User: The target is a TPM domain-containing protein from Gammaproteobacteria, and the binder is a 68-residue minibinder.
Target sequence: GEQQPGALEAKSGAQLAVLLVPTTGDDSIEEYAVRTFEKWKLGQKKVDDGVLLLVAKNDRTLRIEVGYGLEEAITDVQAGRIISEQITPQFRQGYFYGGIQAGVDSLVQLIDAEKNPD
Starting binder: MPELEFIDENTIRIELEDEDGKTVYVYMEKVGNLWVIYKEGLSDSLIAKALQVARENGITKVIVVVEQ

The two are predicted to dock like this:
């Protein structure tokens, strides 16, 4: 395969955080995720290579917030599929940390795929 | 300089300074392949600093847990 210098080699620094809360309360999960992403300064400044997986257990809602630097690696469609196919089925069975592990592994695979696109 | 130390195979300690220049320690515990920070008692600023130090040391996948 062909490698694009810089972009693929820089992916080792991508930062993934998972936040588990009981509820986002009166905030939408989107508002809560954006605020957290900003407060924790996820990813390198100006590179925006952070990802947040926010889980509100009692609300039964999930959100994957993706920094601008990773939008090509993790599209909205792919994030939605990770939630519906990898995370939610395990949560449904009561395997919360198993679901989180599956989601994290899927996100990392998308980030790593830019190293060697086939 | 802030520093990350493995206390044992399942516990990392991160040395940070708060806004007053006081030394603060943040601990991460290993659960499976992931490192976990329990947020209780930690400001968002300290969590941001801890995640930055972890990243600089190659730990880029961290769970932050808020419990009631």
């Amino acid at each position: 395969g062909e490698q694009q210098p810089g972009a693929l080699e820089a992916k080792s620094g991508a930062q993934l955080a998972v936040l588990l809360v009981p509820t986002t309360g009166d905030d939408s999960i989107e508002e809560y995720a954006v605020r957290t992403f900003e407060k924790w300064k996820l990813g390198q400044k100006k590179v925006d290579d952070g990802v947040l997986l926010l889980v509100a257990k009692n609300d039964r809602t999930l959100r994957i917030e993706v920094g601008y630097g990773l939008e090509e690696a993790i599209t909205d469609v792919q994030a939605g599929r990770i939630i519906s196919e990898q995370i939610t089925p395990q949560f449904r069975q009561g395997y919360f940390y198993g679901g989180i592990q599956a989601g994290v592994d899927s996100l990392v695979q998308l980030i790593d795929a830019e190293k060697n696109p086939d | 300089m802030p520093e990350l130390e493995f206390i044992d195979e399942n516990t990392i300690r991160i040395e940070l300074e708060d806004e007053d220049g006081k030394t603060v320690y943040v601990y991460m515990e290993k659960v499976g392949n992931l490192w976990v920070i329990y947020k209780e008692g930690l400001s968002d600023s300290l969590i941001a600093k801890a995640l930055q130090v972890a990243r600089e040391n190659g730990i880029t996948k961290v769970i932050v847990v808020v419990e009631q």
All the structures and binding effects discussed here are computed predictions; none has been measured in a laboratory. Suppose V66S were introduced into the binder's last strand. What would happen to its binding?

Model: It would be expected to improve. In the starting design, V66 sits near the end of strand 5, pairs backbone to backbone with the target's L20, and rests its side chain against the target's V21. S66 keeps both contacts, while the binder's K61 loses its contact with V104. Nothing in these contacts explains the gain. This candidate becomes the parent, carrying S66.

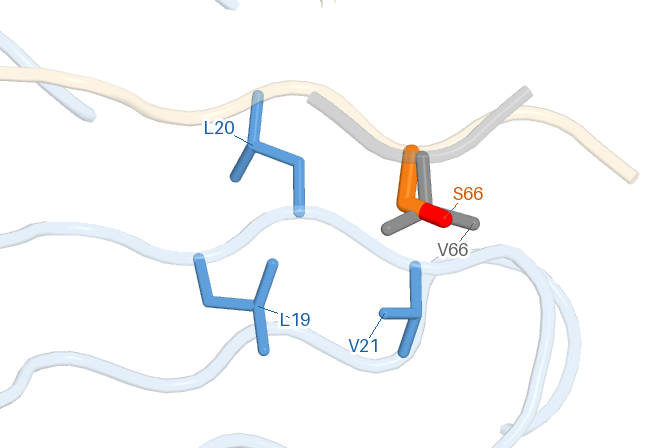
V66S in close-up, with the old side chain in gray, the new one in orange and the target's L19, L20 and V21 in blue. Dashes in these pictures mark polar contacts in a single prediction; the text goes by what most predictions agree on, which may be fewer bonds.

User: Does the Y38K variant retain less affinity for the target than the parent?

Model: No, it is predicted to retain about the same. Y38 lies on the binder's strand 4 and has no lasting contact with the target in this parent; K38 has none either. The only change is that R55, on the binder's helix, no longer touches the target's G43. Swapping an aromatic side chain for a charged one probably matters little where neither meets the target. The parent keeps Y38.

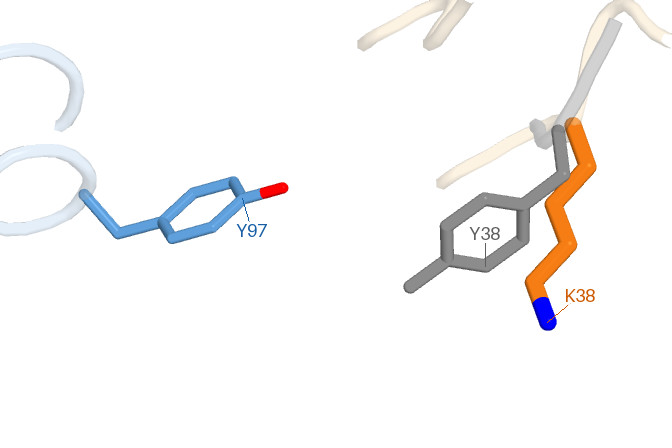
Y38K in close-up, with the target's Y97.

User: Characterise the effect of combining L34K, on strand 4, with Q52L, on the helix.

Model: Unfavourable: binding is predicted to suffer. L34 lies against the target's Q101 and V104. K34 keeps V104, loses Q101 and gains a salt bridge with the target's D105. Q52 only grazes Q15, and L52 has no lasting contact. Meanwhile R55 gives up its salt bridge with D49 and its hydrogen bond to the backbone of G13, picking up hydrogen bonds to Q15 and the backbone of G43. The new salt bridge evidently doesn't compensate, but the pair can't be separated, so neither mutation can be blamed alone. The parent is unchanged.

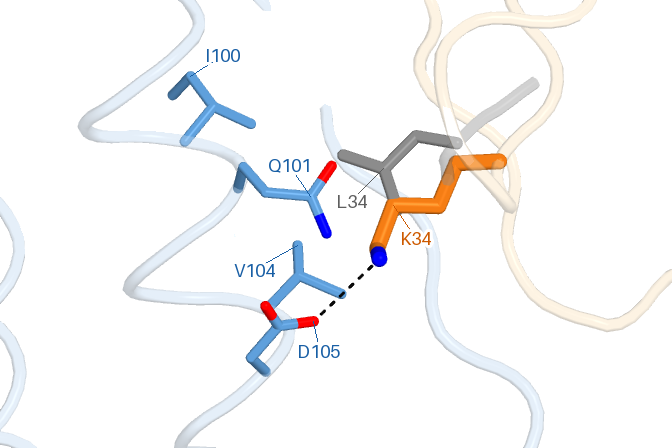
L34K in close-up, with the target's I100, Q101, V104 and D105.

User: Suppose V65I were introduced into strand 5. What would happen to binding?

Model: Probably little change at all, according to the prediction. V65 makes only slight contact with the target's L20, whereas I65 rests on both L20 and Y97. The larger hydrophobic side chain finds more surface, yet the extra contact brings no predicted benefit. V65 stays.

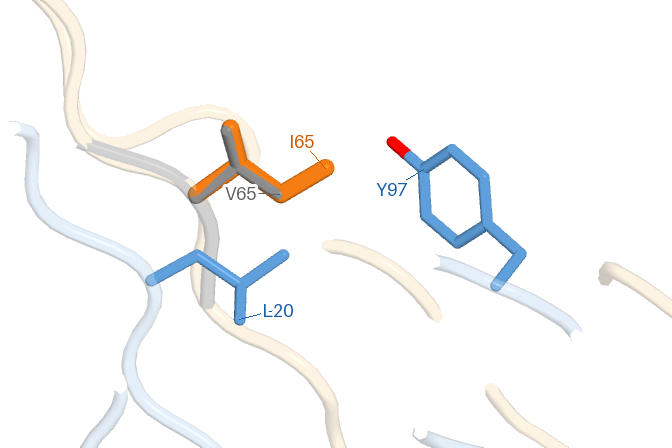
V65I in close-up, with the target's L20 and Y97.

User: Does the I47V variant, changed on the binder's helix, retain less affinity than the parent?

Model: No, the predicted affinity is about the same. I47 lies against the target's W40, and V47 does too. Both are hydrophobic, so the smaller side chain probably still suits the tryptophan. Elsewhere, the binder's Q68 gains a contact with P22. I47 stays in the parent.

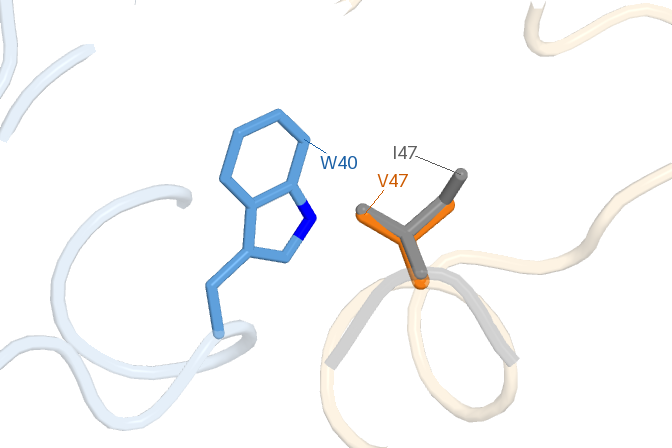
I47V in close-up on the starting side of the comparison with S66 present, with the target's W40.

User: Characterise the effect of I63L, in the middle of strand 5.

Model: Favourable: binding is predicted to improve. I63 touches the target's V18 and L20; L63 keeps V18 and exchanges L20 for Y97. Other binder residues shift as well: the backbone of V31 hydrogen-bonds to Q101, N33 to D105 and R55 to Q15, while K61 loses V108. Leucine is as greasy as isoleucine but differently branched, so it may simply fit this hydrophobic patch better. This candidate becomes the parent, carrying L63 and S66.

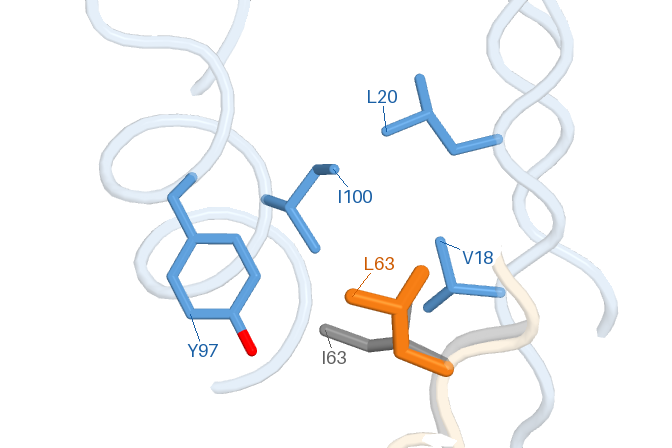
I63L in close-up, with the target's V18, L20, Y97 and I100.

User: Suppose D44E and I47F were introduced together on the helix. What would happen to binding?

Model: It would be expected to weaken greatly. D44 forms a salt bridge with the target's K39 and a hydrogen bond to W40, and touches both. E44 keeps the salt bridge but loses its contacts with W40. F47 still lies against W40, as I47 does. The backbone hydrogen bond from V31 to Q101 also disappears. The longer acid may place its charge less well, or the bulkier phenylalanine may crowd the site; the pair doesn't show which. Neither is carried forward.

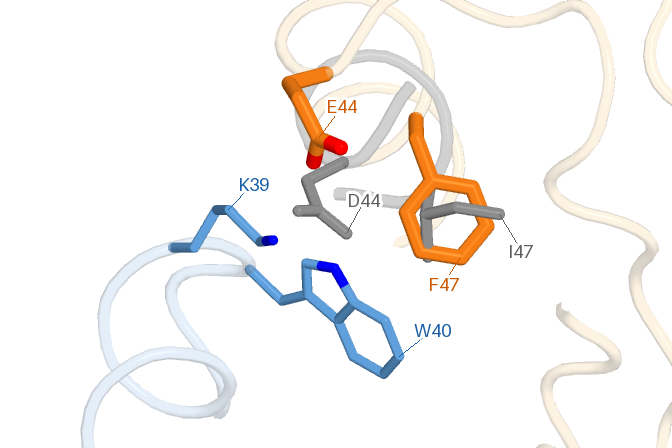
D44E and I47F in close-up, with the target's K39 and W40.

User: Does I47V, now made in the parent with L63, retain less affinity than that parent?

Model: No, it is predicted to hold about the same. As before, both I47 and V47 lie against the target's W40, and no other contact changes. The tryptophan seems to accept either hydrophobic side chain. I47 remains.

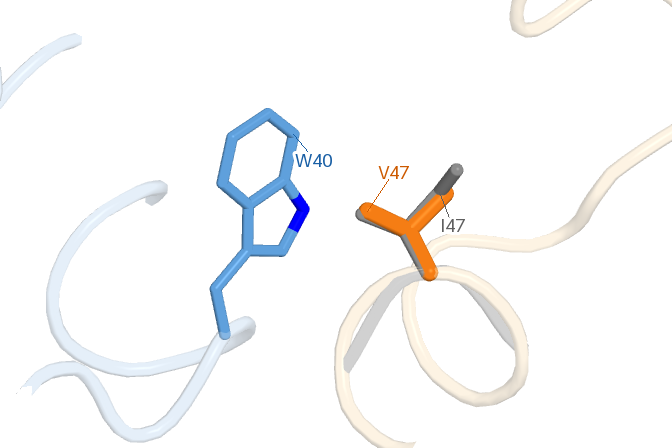
I47V in close-up in the L63 background, with the target's W40.

User: Characterise the effect of V64M, on strand 5.

Model: Unfavourable: binding is predicted to suffer. V64 pairs through its backbone with the target's V18 and L20, and its side chain touches L19 and W40. M64 keeps every one of these contacts. The losses are elsewhere: V31's backbone hydrogen bond to Q101 and R55's contact with G43, against a new contact between K61 and V108. Methionine is longer and more flexible than valine, so it may fit less neatly here. V64 stays.

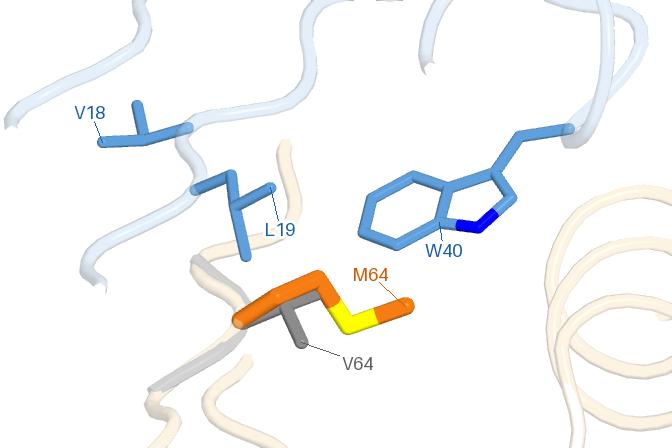
V64M in close-up, with the target's V18, L19 and W40.

User: Suppose R55T were introduced on the helix. What would happen to binding?

Model: It would probably weaken. R55 reaches several target residues: it hydrogen-bonds to Q15 and the backbone of G13, forms a salt bridge with D49, and touches G43 and Q44. T55 keeps only its contact and hydrogen bond with Q15. Threonine is short and uncharged, which likely explains the lost reach. R55 stays.

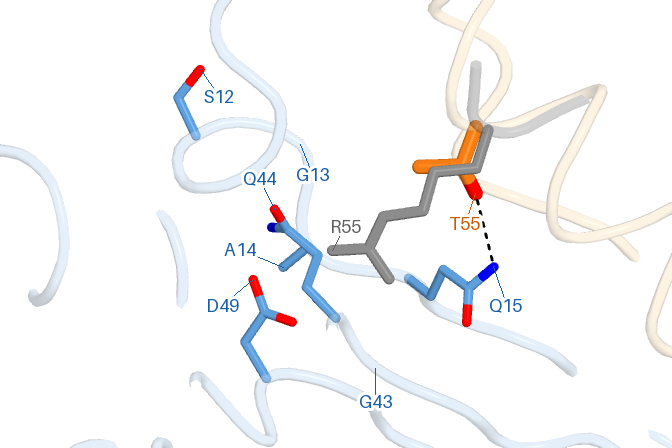
R55T in close-up, with the target's S12, G13, A14, Q15, G43, Q44 and D49.

User: Does the variant with L51M, on the helix, and K61A, on strand 5, retain less affinity than the parent?

Model: Yes, it is predicted to retain less. L51 touches the target's W40 and hydrogen-bonds to Q15 through its backbone; M51 keeps W40 but loses that bond. K61 only lightly meets L16, V104 and V108, while A61 rests on L16 alone. Hydrogen bonds from V31 to Q101, N33 to D105 and R55 to Q15 also vanish. The shorter alanine can't reach as far, but the two mutations' shares can't be separated. The parent is unchanged.

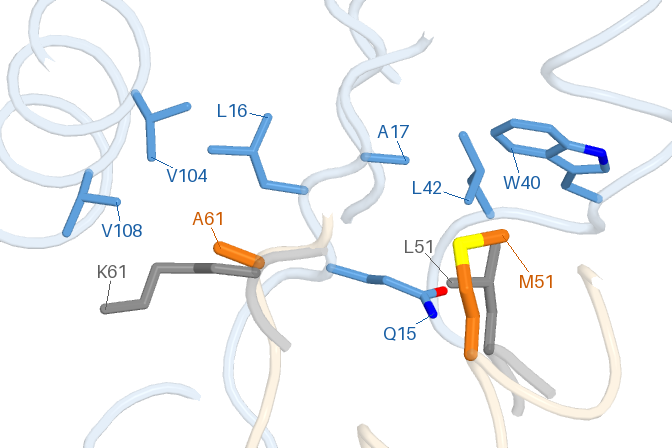
L51M and K61A in close-up, with the target's Q15, L16, A17, W40, L42, V104 and V108.

User: Characterise the effect of K61R together with L63R, both on strand 5.

Model: Strongly unfavourable: binding is predicted to suffer badly. R61 actually gains ground, hydrogen-bonding to the backbone of the target's A14 and touching L16 and V108. R63 keeps V18 but loses Y97, which L63 touches. The bonds from V31 to Q101 and R55 to Q15 go too. A charge at 63, among hydrophobic target residues, is a plausible cause, though the pair leaves this unproven. The parent keeps K61 and L63.

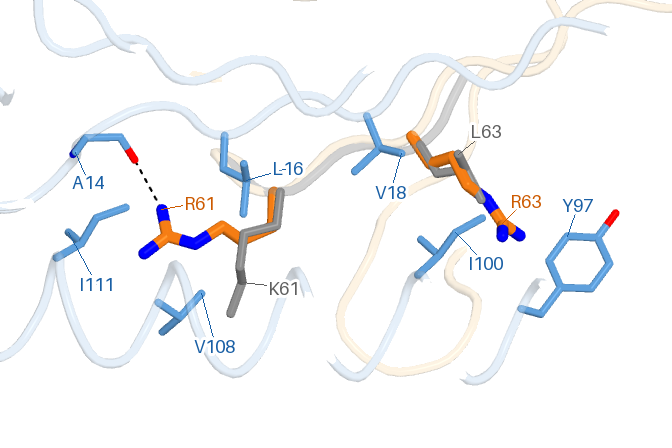
K61R and L63R in close-up, with the target's A14, L16, V18, Y97, I100, V108 and I111.

User: Suppose the binder's own K39, in a loop, became glutamate and L63 became lysine: K39E and L63K. What would happen to binding?

Model: It would be expected to weaken greatly. Neither K39 nor E39 has a lasting contact with the target. K63 keeps V18 but loses Y97, and V31 loses its backbone hydrogen bond to Q101. Again a charged side chain replaces a greasy one at 63, which probably costs binding, although reversing the charge at 39 could contribute. Neither mutation is kept.

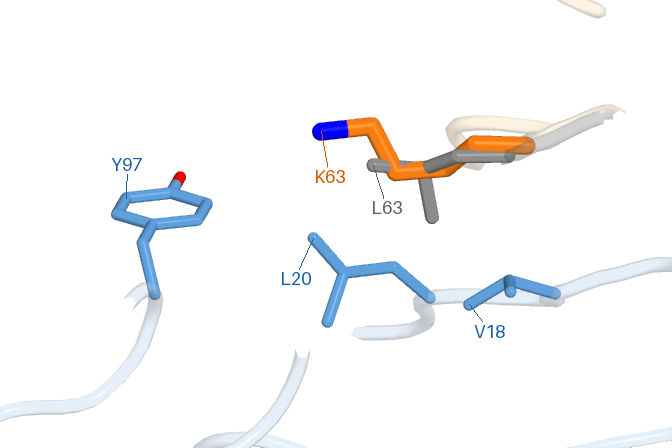
L63K in close-up, from the candidate that also has K39E, with the target's V18, L20 and Y97.

User: Does the variant with I37K, on strand 4, and S66V, which restores the original valine, retain less affinity than the parent?

Model: No, it is predicted to hold more. Neither I37 nor K37 makes a lasting contact with the target. V66 keeps the backbone pairing with L20 and the contact with V21, and adds P22. N33 now hydrogen-bonds to the backbone of Q101, and Y38 to Y97. Valine offers more greasy surface than serine, but V66S alone was also predicted to help earlier, so the credit can't be assigned. This candidate becomes the parent, with K37, L63 and V66.

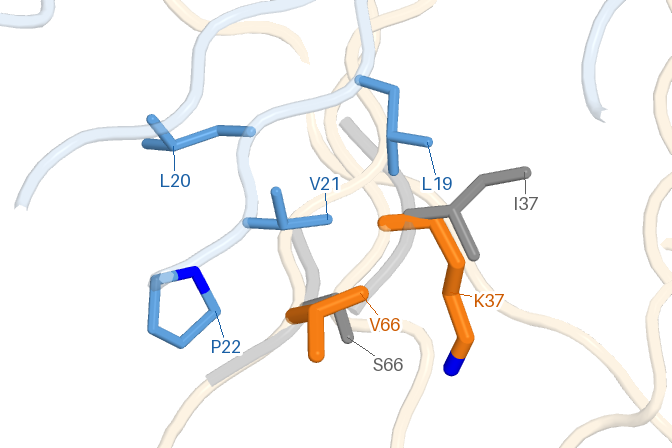
S66V and I37K in close-up, with the target's L19, L20, V21 and P22.

User: Characterise the effect of R55H.

Model: Neutral: predicted binding is essentially unaltered. H55 loses the salt bridge with the target's D49 but keeps R55's hydrogen bond to the backbone of G13 and its contacts with Q15 and Q44. Histidine is polar enough to preserve the bond to G13, which may matter more than the salt bridge. R55 stays.

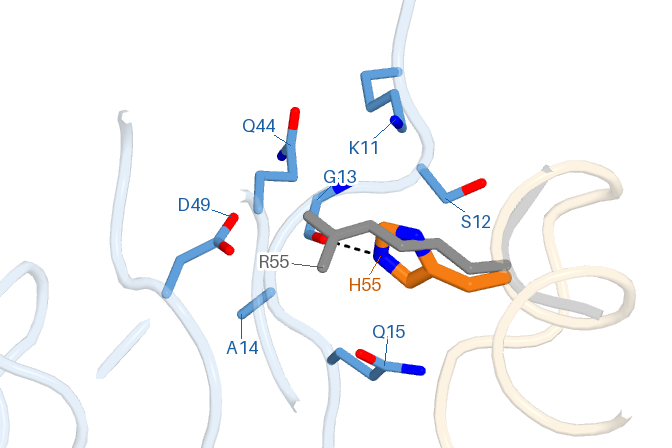
R55H in close-up, with the target's K11, S12, G13, A14, Q15, Q44 and D49.

User: Suppose R55I and V65L were introduced together. What would happen to binding?

Model: It would be expected to weaken greatly. I55 keeps only Q15, losing the bond to G13, the contact with Q44 and the salt bridge with D49. L65 rests on L20, where V65 lightly meets L20 and Y97. V31 and N33 both lose their hydrogen bonds to Q101. Isoleucine can't replace arginine's polar contacts, a likely part of the cost, but V65L may share the blame. Neither is carried forward.

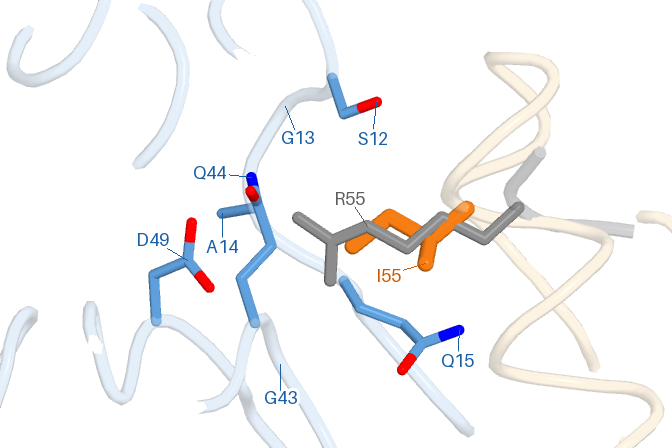
R55I in close-up, from the candidate that also has V65L, with the target's S12, G13, A14, Q15, G43, Q44 and D49.

User: Does the A48K variant, changed on the helix, retain less affinity than the parent?

Model: No, it is predicted to retain about the same. A48 touches the target's W40; K48 does too, and adds K41. Meeting another positive charge may offset any benefit of the longer side chain. A48 stays.

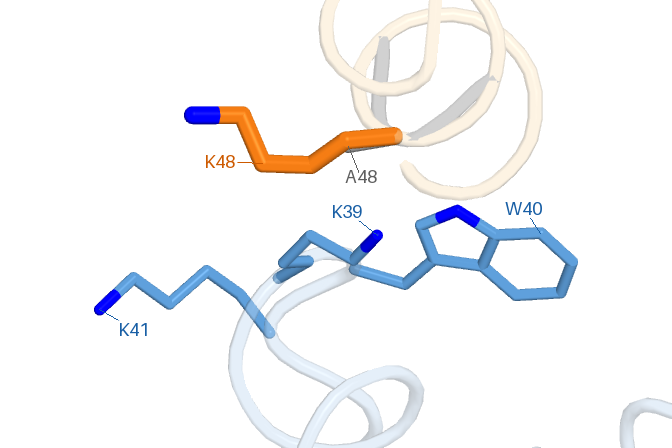
A48K in close-up, with the target's K39, W40 and K41.

User: Characterise the effect of I47V in the current parent, with K37, L63 and V66.

Model: Neutral: predicted binding is unaltered. V47 keeps I47's contact with the target's W40, and nothing else changes. Either hydrophobic side chain appears to serve. I47 stays.

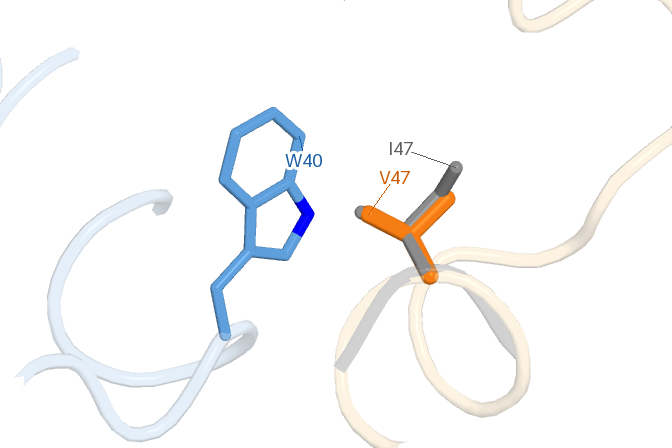
I47V in close-up in the K37, L63 and V66 background, with the target's W40.

User: Which design is best overall?

Model: The parent carrying I37K and I63L, with valine back at 66. It is predicted to bind far better than the starting design.
Final binder: MPELEFIDENTIRIELEDEDGKTVYVYMEKVGNLWVKYKEGLSDSLIAKALQVARENGITKVLVVVEQ

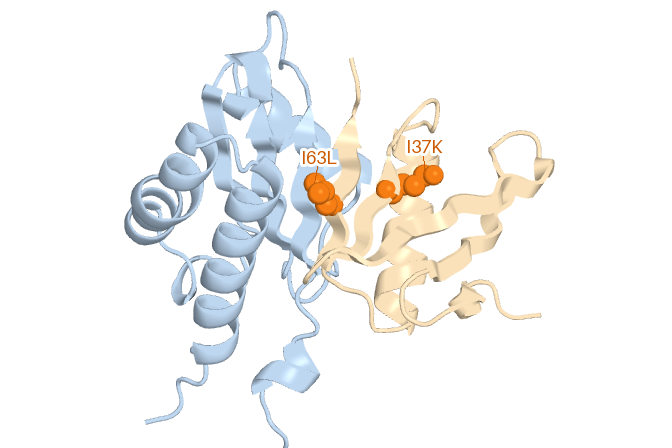
The whole final complex, with the target in pale blue, the binder in pale orange and the side chains that differ from the start as orange spheres.

User: What, then, does this target want from a binder?

Model: The predictions favor a strand that pairs with the target's L16, V18 and L20, as the binder's T60, V62, V64 and V66 do. At 63, they favor leucine over isoleucine, against V18 and Y97; lysine and arginine there came only in pairs, both predicted far worse, so a charge is best avoided. At 64, valine is preferred to methionine. Position 66 is less settled, since serine and valine each appeared in an improvement.

On the helix, W40 wants hydrophobic company: isoleucine or valine at 47 serves equally, and 48 tolerates alanine or lysine. D44 meets K39 and W40, and is worth keeping, though its swap to glutamate was never tested alone. At 55, the predictions favor a polar side chain that reaches the backbone of G13: arginine or histidine, not threonine, and probably not isoleucine.

Near Q101 and V104, leucine at 34 looks safer than lysine, with the doubt that Q52L came along. Finally, K37 belongs to the best design without touching the target, so its own contribution remains open.